Biochemist: The target is the S4 domain-containing protein YaaA from Thermodesulfobacteriota: MKIDTEFIKLDSFLKAVDVVCSGGEAKIIISEGMVSVNGEVELRRGRKLRPGDRVELGGNSFEVE

The starting antibody Fv, numbered sequentially along each chain, is: VH: EVQLVQSGAEVKKPGSSVKVSCKASGGSFSTHTTSWVRQAPGQGLEWMGGILPIFDLINYAQKFQGRVTITADESTSTAYMELSSLRSEDTAVYYCARPEEEGELLRIWGQGTLVTVSS VL: NFMLTQPHSVSESPGKTVTISCTRSSGSIRASLVYWYQQRPGSAPTTVIYRYDERPSGVPDRFSGSIDSSSNSASLTISGLKTEDEADYYCQSIDISLWRYVFGGGTKLTVL

Here is the predicted structure of the unmutated complex.
Amino acid sequence: MKIDTEFIKLDSFLKAVDVVCSGGEAKIIISEGMVSVNGEVELRRGRKLRPGDRVELGGNSFEVE
Amino acid sequence: EVQLVQSGAEVKKPGSSVKVSCKASGGSFSTHTTSWVRQAPGQGLEWMGGILPIFDLINYAQKFQGRVTITADESTSTAYMELSSLRSEDTAVYYCARPEEEGELLRIWGQGTLVTVSS
Amino acid sequence: NFMLTQPHSVSESPGKTVTISCTRSSGSIRASLVYWYQQRPGSAPTTVIYRYDERPSGVPDRFSGSIDSSSNSASLTISGLKTEDEADYYCQSIDISLWRYVFGGGTKLTVL
């Protein structure tokens, strides 16, 4: 996914790629340990993602561009 | 308080199918993963698959791919697990499990459903 | 995909401390969270540790969890052992890339 800003927060990213409908749903998925960033589990919904970061969820892989 | 109530014990012939239900009460259903875990007599816990209804996200353990179907009915807050082409080694207690709150994964367990496969 | 390896059985005397290991076969133990479950005969499992080291309400503080990156493992430690701790214990984690749950093989704890 391409971003026009310096970074995007993880919960906003999951919403932008249409994996969740709301920030509350993003929080649930992230807090349940179902999301990794760059190969390690990420529990912080506000994790800043920058170009080159990879996000994995449920057999899907997304790169921030 | 979240509770999971499963359908009753079943006796099946080899080659048939079984469908076990798991009704949730007392919490959000669609935003939590419901998992199915089985345990053969004297054996360990074996995850079969799970469903996260809000994303329509269904994943199966590789061992059961092609034989197991997991579904959910949001209107009744009920998950289902159907196992086809039953064999004697499928004799086990089948549990459903889900979180009560975020980050708990398998906090709440159903009472278990014994499925016996015998000729 | 990865496996979680636990010792088949452990035993220790009342009042002593036991540690049950859970070693991840590939990828980092930090790649996904580790949970611990207790199961007594004839009962459904119950959670004793979330997320590496967190205790649910009602679980005594003599139960603790930890991880060690150098051995690529998680551990459940039970201090002040009581006879009611005699049970099977399972670790569990998530393969995030495949979104599959993975259980360890289980450890039978005997309190002698």
């Amino acid at each position: 996914m391409k971003i026009d800003t310096e970074f995007i927060k993880l919960d906003s990213f999951l919403k932008a790629v249409d994996v969740v409908c709301s920030g509350g749903e993003a929080k649930i998925i992230i807090s349940e340990g179902m999301v990794s960033v760059n190969g390690e589990v990420e529990l912080r919904r506000g994790r800043k993602l920058r170009p080159g970061d990879r996000v994995e969820l449920g057999g899907n892989s997304f790169e921030v561009e | 308080e979240v509770q999971l109530v499963q359908s009753g014990a079943e006796v099946k012939k080899p080659g048939s199918s079984v469908k076990v239900s798991c009704k949730a009460s007392g919490g959000s259903f669609s935003t939590h993963t419901t998992s199915w875990v089985r345990q053969a007599p004297g054996q360990g816990l074996e995850w079969m698959g799970g469903i996260l209804p809000i994303f329509d996200l269904i994943n199966y353990a590789q061992k059961f791919q092609g034989r197991v179907t997991i579904t959910a009915d949001e209107s009744t807050s009920t998950a289902y697990m159907e196992l086809s082409s039953l064999r004697s080694e499928d004799t086990a207690v089948y549990y459903c499990a889900r979180p009560e709150e975020e980050g708990e994964l398998l906090r709440i367990w159903g009472q278990g459903t014994l499925v016996t496969v015998s000729s | 995909n990865f496996m979680l390896t636990q010792p088949h059985s452990v035993s220790e005397s009342p009042g002593k401390t036991v540690t049950i290991s859970c070693t991840r076969s590939s990828g980092s133990i930090r790649a996904s969270l580790v949970y611990w479950y207790q199961q007594r005969p004839g009962s459904a499992p119950t959670t004793v540790i979330y997320r590496y080291d967190e205790r649910p309400s009602g679980v005594p503080d003599r139960f603790s969890g930890s991880i060690d990156s150098s051995s690529n493992s998680a551990s459940l430690t039970i201090s002040g052992l009581k006879t009611e701790d005699e049970a099977d214990y399972y670790c569990q984690s998530i393969d995030i890339s495949l979104w599959r749950y993975v259980f360890g093989g289980g450890t039978k704890l005997t309190v002698l």

Structural biologist: The structures are computed models, so every effect on binding is a prediction, not a measurement.

Biochemist: The first step combines VH Phe55Leu with VL Ala31Ser and Ile94Met. What happens?

Structural biologist: Predicted affinity rises sharply, and this becomes the template for further replacements. VL Met94 lies against target Gly33 and Met34, where isoleucine only grazed the surface. The VL Ser31 hydroxyl adds a hydrogen bond to the target Gly39 backbone. VH residue 55 trades target Ile29 for Glu25, while VH Thr33 and Leu105 engage target Glu32. No single replacement can take the credit.

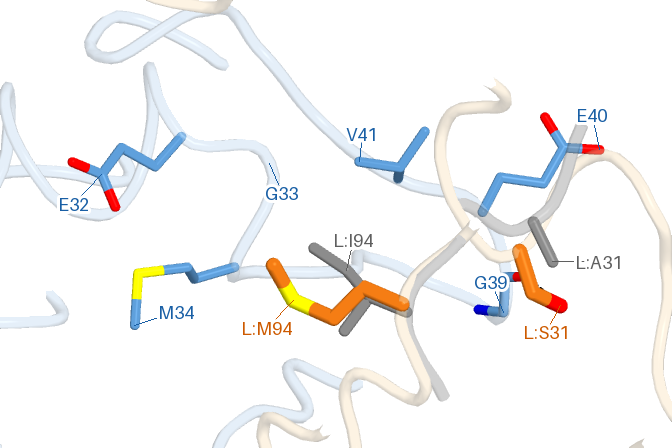
VL Ala31Ser and Ile94Met near target Gly33, Met34, Gly39 and Val41, with old side chains gray, new ones orange and target residues blue. Throughout, dashed lines are the polar contacts of just the one model drawn; the text counts only contacts that most of the models share.

Biochemist: What about VH Thr33Ile with VL Ser31Ala, Ser32Gly and Trp99Leu?

Structural biologist: The predicted effect is strongly negative. VH Ile33 touches target Glu32 without threonine's hydrogen bonds, and VL residue 31 loses its bonds to target Gly39 and Val41. VL Leu99, smaller than tryptophan and lacking its ring NH, gives up target Leu57 and a hydrogen bond to the Met34 backbone. Any of these losses could contribute.

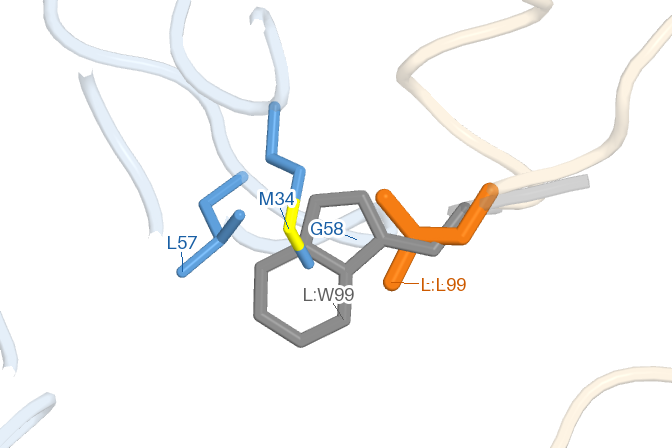
VL Trp99Leu beside target Met34, Leu57 and Gly58.

Biochemist: And VH Leu55Phe with VL Ser32Gly and Trp99Leu?

Structural biologist: That is expected to be a weaker binder than the template. VH Phe55 extends from target Glu25 to Ile28 and Ile29, but VL Leu99 keeps only its packing against target Met34. Losing tryptophan may outweigh the wider helix contact, though the flexible glycine could also matter.

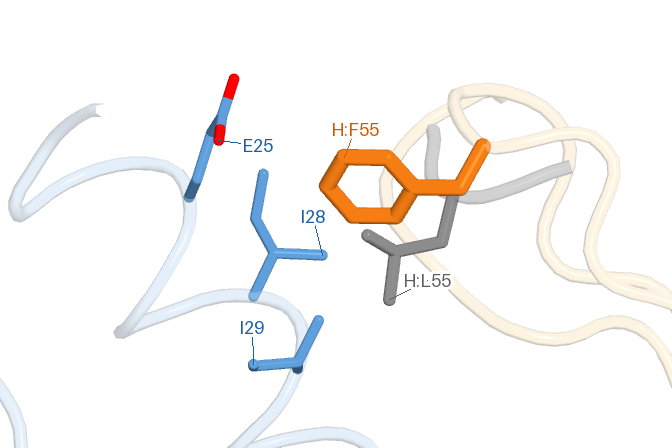
VH Leu55Phe near target Glu25, Ile28 and Ile29, with the old binder laid onto the new pose.

Biochemist: How does VH Thr33Ile fare with VL Ser32Asn?

Structural biologist: It is far inferior by the score. VH residue 33 again loses its hydrogen bonds to target Glu32. VL Asn32 makes no stable contact, and nearby VL Arg30 loses its hold on target Glu40 and Val41. The cost could come from either chain.

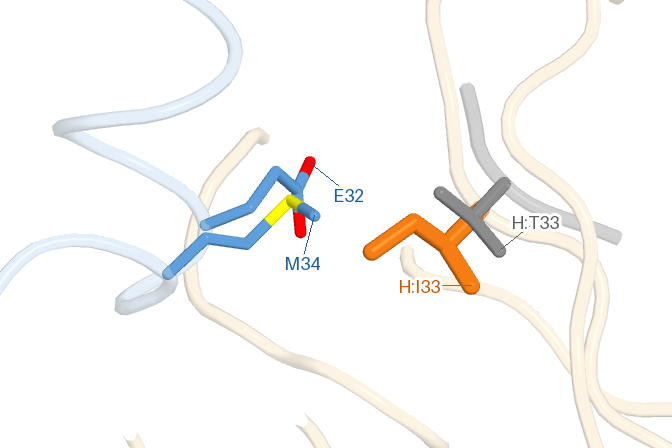
VH Thr33Ile beside target Glu32 and Met34.

Biochemist: Next comes VH Leu55His with VL Arg30Ile, Met94Tyr and Ile96Leu.

Structural biologist: Predicted affinity falls steeply. No reliable pose emerges, so the new contacts are unknown. In the template, VL Met94 and Ile96 together cover target Gly33 through Ser36, and Ile96 also reaches target Val41, Leu57 and Gly58. A bulky ring or different branching might fit poorly there.

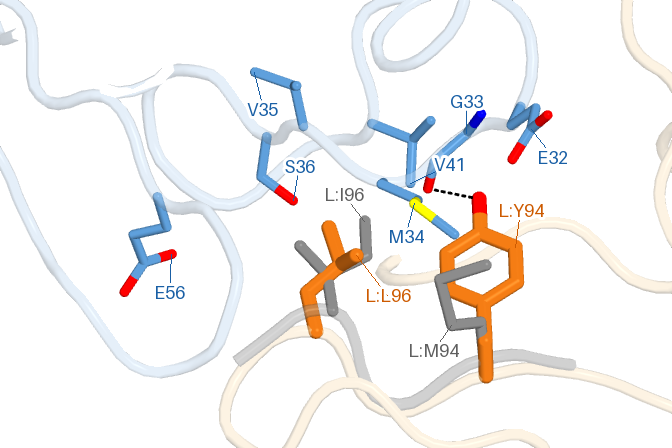
VL Ile96Leu and Met94Tyr near target Gly33, Met34, Val35, Ser36 and Val41.

Biochemist: What of VH Thr33Leu with VL Arg51Phe, Ile96Ser and Ser97Gln?

Structural biologist: The set is predicted to be highly deleterious, and the antibody cannot be placed with confidence. Serine would remove much of VL Ile96's hydrophobic surface, and leucine lacks the hydroxyl that VH Thr33 offers target Glu32. Both explanations are inferred from the template alone.

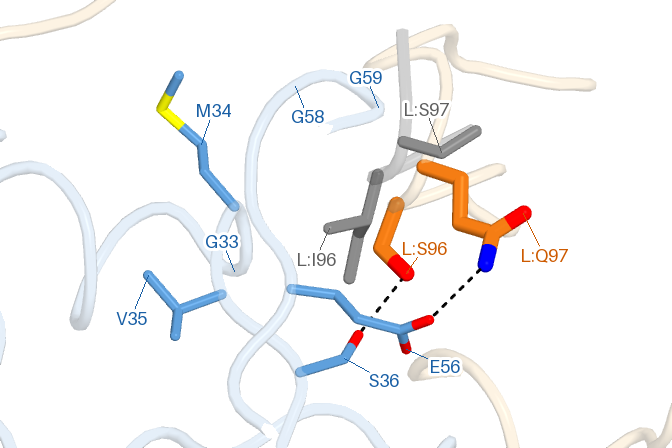
VL Ile96Ser and Ser97Gln near target Met34, Val35, Gly58 and Gly59.

Biochemist: Suppose the replacements are VH Pro99His with VL Arg30His and Ser32Met.

Structural biologist: A much weaker binder is expected, with an uncertain pose. In the template, VL Arg30 rests on target Glu40 and pairs its backbone with Val41, while the other two residues hardly reach the target. Altered loop shapes are possible, but the contacts don't settle the cause.

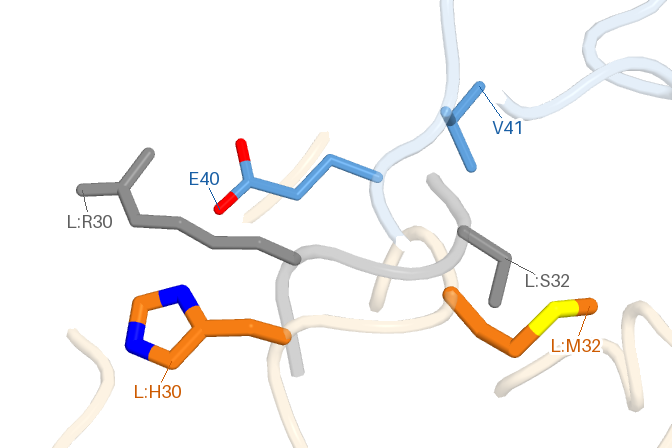
VL Arg30His and Ser32Met beside target Glu40 and Val41.

Biochemist: What do VL Ser31Ala and Ser32Ala do together?

Structural biologist: Their predicted effect is positive, and this is the new template. VL Ala31 keeps the backbone hydrogen bond with target Val41 but loses the bond to Gly39, so that hydroxyl appears dispensable. VL Ala32 skims target Val41 just as serine did. The contacts don't explain the gain.

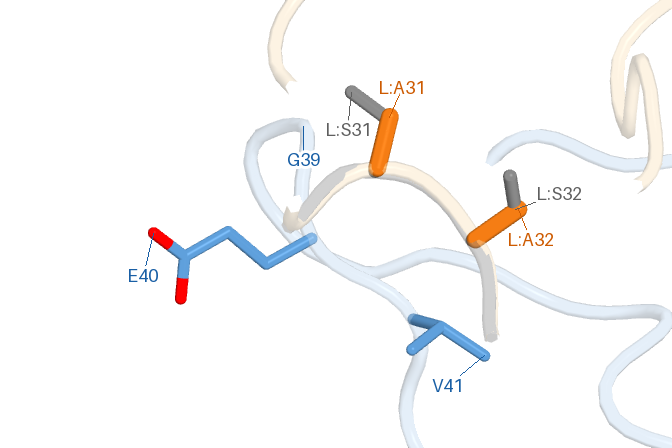
VL Ser31Ala and Ser32Ala beside target Gly39, Glu40 and Val41.

Biochemist: Then VH Leu55His with VL Ala31Lys and Trp99Ile?

Structural biologist: By the score, that is far inferior, and there is no dependable pose to inspect. Isoleucine cannot reproduce the ring hydrogen bond from VL Trp99 to target Met34, and lysine might crowd the backbone pairing at target Val41. The histidine may contribute too.

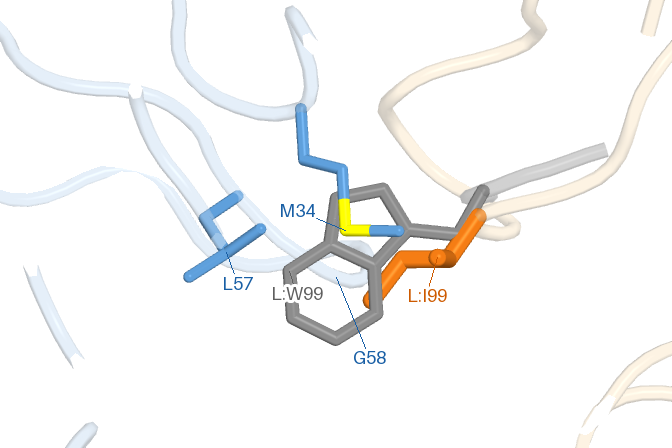
VL Trp99Ile beside target Met34, Leu57 and Gly58.

Biochemist: How about VH Ile54Asp with VL Arg30His, Ala31Val and Ile96Leu?

Structural biologist: Predicted affinity falls a long way, and the binding geometry is unresolved. Aspartate would put a charge where VH Ile54 meets hydrophobic target Ile28. The VL replacements all alter residues whose backbones bond to target Val41 or Gly58, and may disturb that alignment.

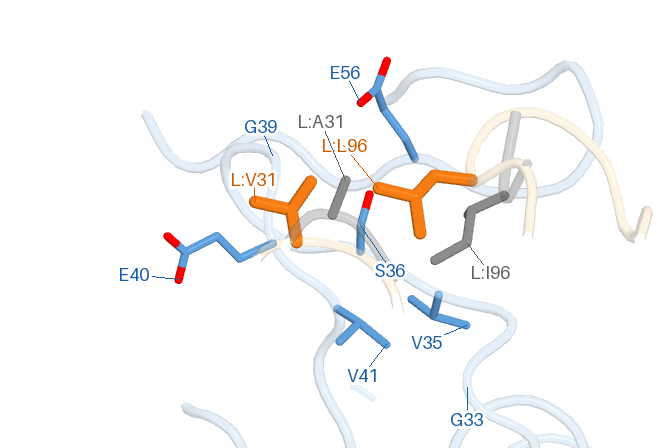
VL Ile96Leu and Ala31Val near target Val35, Ser36, Glu40 and Val41, with the variant laid onto the earlier design's pose.

Biochemist: The next step stays within VH: Thr33Ile, Leu52Trp, Leu55Phe and Leu105Gly.

Structural biologist: It is predicted to be beneficial, and all four enter the template. VH Trp52 spans target Ile28, Ile29, Glu32 and Met34, where leucine met only Ile28. VH Phe55 adds target Ile28 and Ile29 to its Glu25 contact. Broad aromatic rings plausibly suit this largely hydrophobic patch of helix.

VH Ile33 gives up its bonds to target Glu32 and settles against Met34. VH Gly105 makes no lasting contact, but the VH Gly103 backbone now bonds to target Glu32. That substitute partner might explain why isoleucine is tolerated here, although no replacement is isolated.

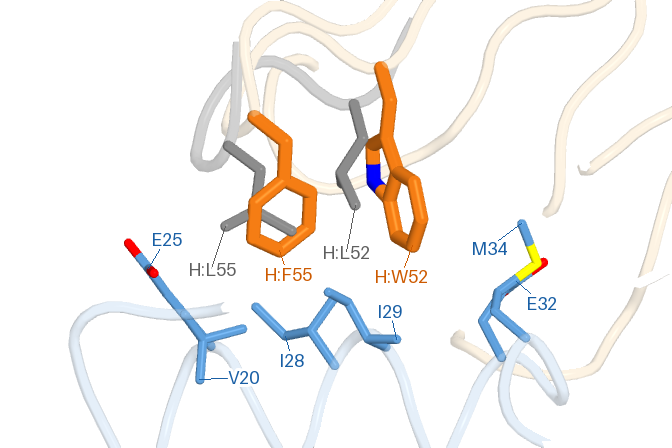
VH Leu52Trp and Leu55Phe near target Glu25, Ile28, Ile29, Glu32 and Met34.

Biochemist: What follows from VH Trp52Leu and Phe55Leu with VL Trp99Leu?

Structural biologist: Predicted affinity falls. All three positions lose target Ile29. VH Leu52 retains only target Ile28, VH Leu55 only Glu25, and VL Leu99 loses target Leu57 and the Met34 hydrogen bond. The leucines seem too small to cover what the rings did.

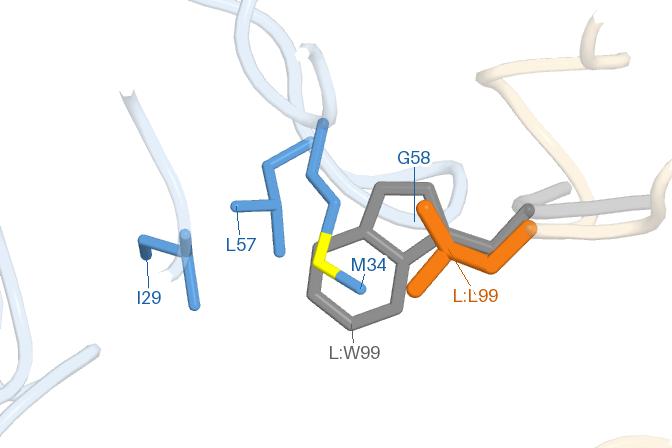
VL Trp99Leu beside target Ile29, Met34, Leu57 and Gly58.

Biochemist: And VH Ile54Leu with Gly105Glu?

Structural biologist: The predicted effect is negative. VH residue 54 only brushes target Ile28 either way, whereas VH Glu105 brings a negative charge close to target Glu32. Repulsion is the likelier cause, apparently outweighing a new hydrogen bond from VL Arg51 to the target Ser31 backbone.

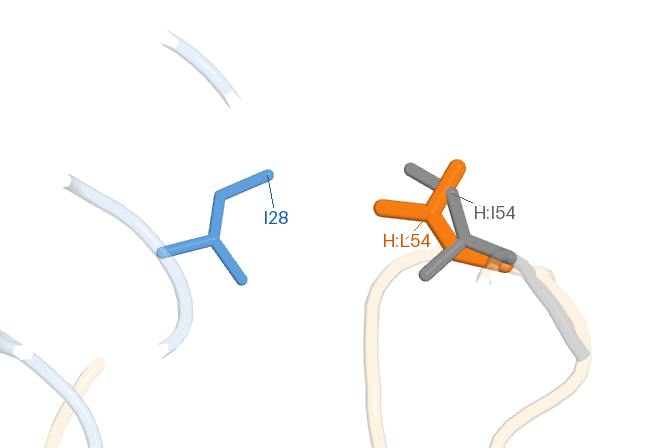
VH Ile54Leu beside target Ile28.

Biochemist: Consider VH Pro99His with VL Leu33Phe and Trp99Gln.

Structural biologist: That is expected to be a far weaker binder, and no trustworthy pose is found. Glutamine lacks the broad face that VL Trp99 lays on target Ile29, Met34 and Leu57. Phenylalanine might overfill VL Leu33's place against target Val41 and Leu43, and losing proline could reshape the VH loop.

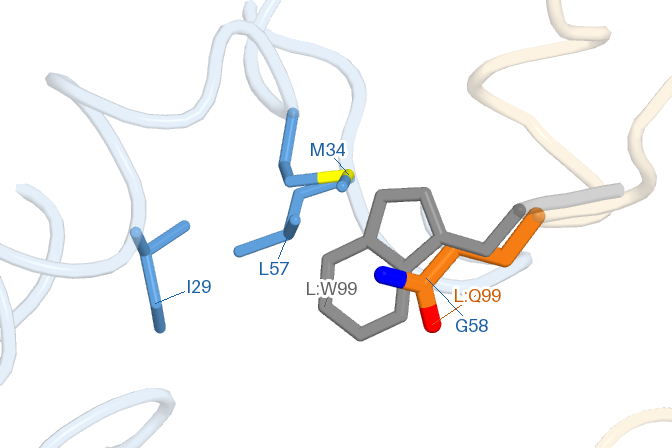
VL Trp99Gln beside target Ile29, Met34, Leu57 and Gly58.

Biochemist: What about VH Trp52Leu with VL Ala32Ser and Leu98Gln?

Structural biologist: It is inferior to the template by the score. VH Leu52 keeps target Met34 but loses the helix, VH Phe55 loses target Ile28, and the bond from VH Gly103 to target Glu32 disappears. Both VL positions stay peripheral, which points toward the missing tryptophan without proving it.

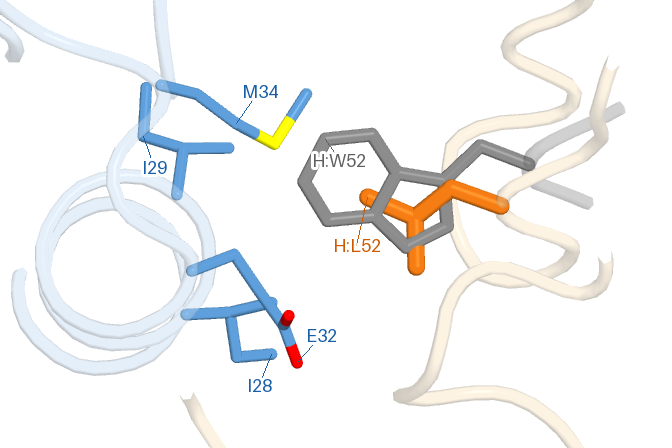
VH Trp52Leu beside target Ile28, Ile29, Glu32 and Met34.

Biochemist: Which design is best overall?

Structural biologist: The current template, which is far superior to the start by the score. It carries VH Thr33Ile, Leu52Trp and Leu105Gly with VL Ser32Ala and Ile94Met, while VH Phe55 and VL Ala31 are back as they began.

Its sequence is: VH: EVQLVQSGAEVKKPGSSVKVSCKASGGSFSTHITSWVRQAPGQGLEWMGGIWPIFDLINYAQKFQGRVTITADESTSTAYMELSSLRSEDTAVYYCARPEEEGEGLRIWGQGTLVTVSS VL: NFMLTQPHSVSESPGKTVTISCTRSSGSIRAALVYWYQQRPGSAPTTVIYRYDERPSGVPDRFSGSIDSSSNSASLTISGLKTEDEADYYCQSMDISLWRYVFGGGTKLTVL

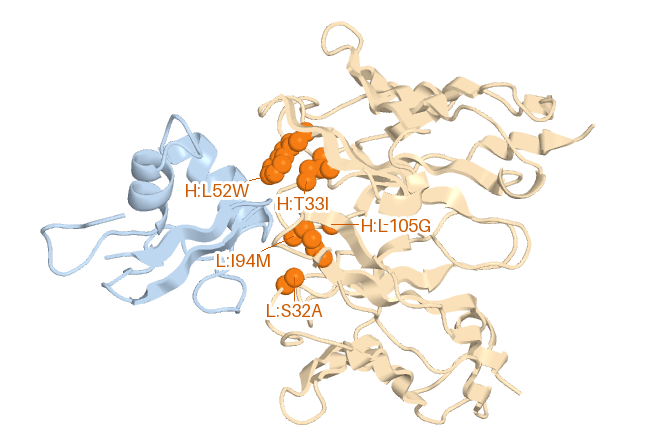
The final complex, with the target pale blue, the binder pale orange and side chains that differ from the start as orange spheres.

Biochemist: So what does this target want from a binder?

Structural biologist: The predictions favor aromatic rings around target Ile28, Ile29 and Met34, supplied by VH Trp52, VH Phe55 and VL Trp99, the last also bonding to the Met34 backbone. Nonpolar VH Ile33 and VL Leu33, Met94 and Ile96 extend the packing from target Met34 toward Val41 and Leu43. Backbone hydrogen bonds join VL Arg30 and Ala31 to target Val41, and VL Ile96 and Ser97 to target Gly58 and Gly59.

They also favor small residues at VL positions 31 and 32, and a hydrogen-bond partner for target Glu32. They disfavor an acidic residue near that glutamate, shrinking either tryptophan, and replacing VL Arg30, VL Ile96 or VH Pro99. Because the replacements come in groups, each of these preferences is an inference.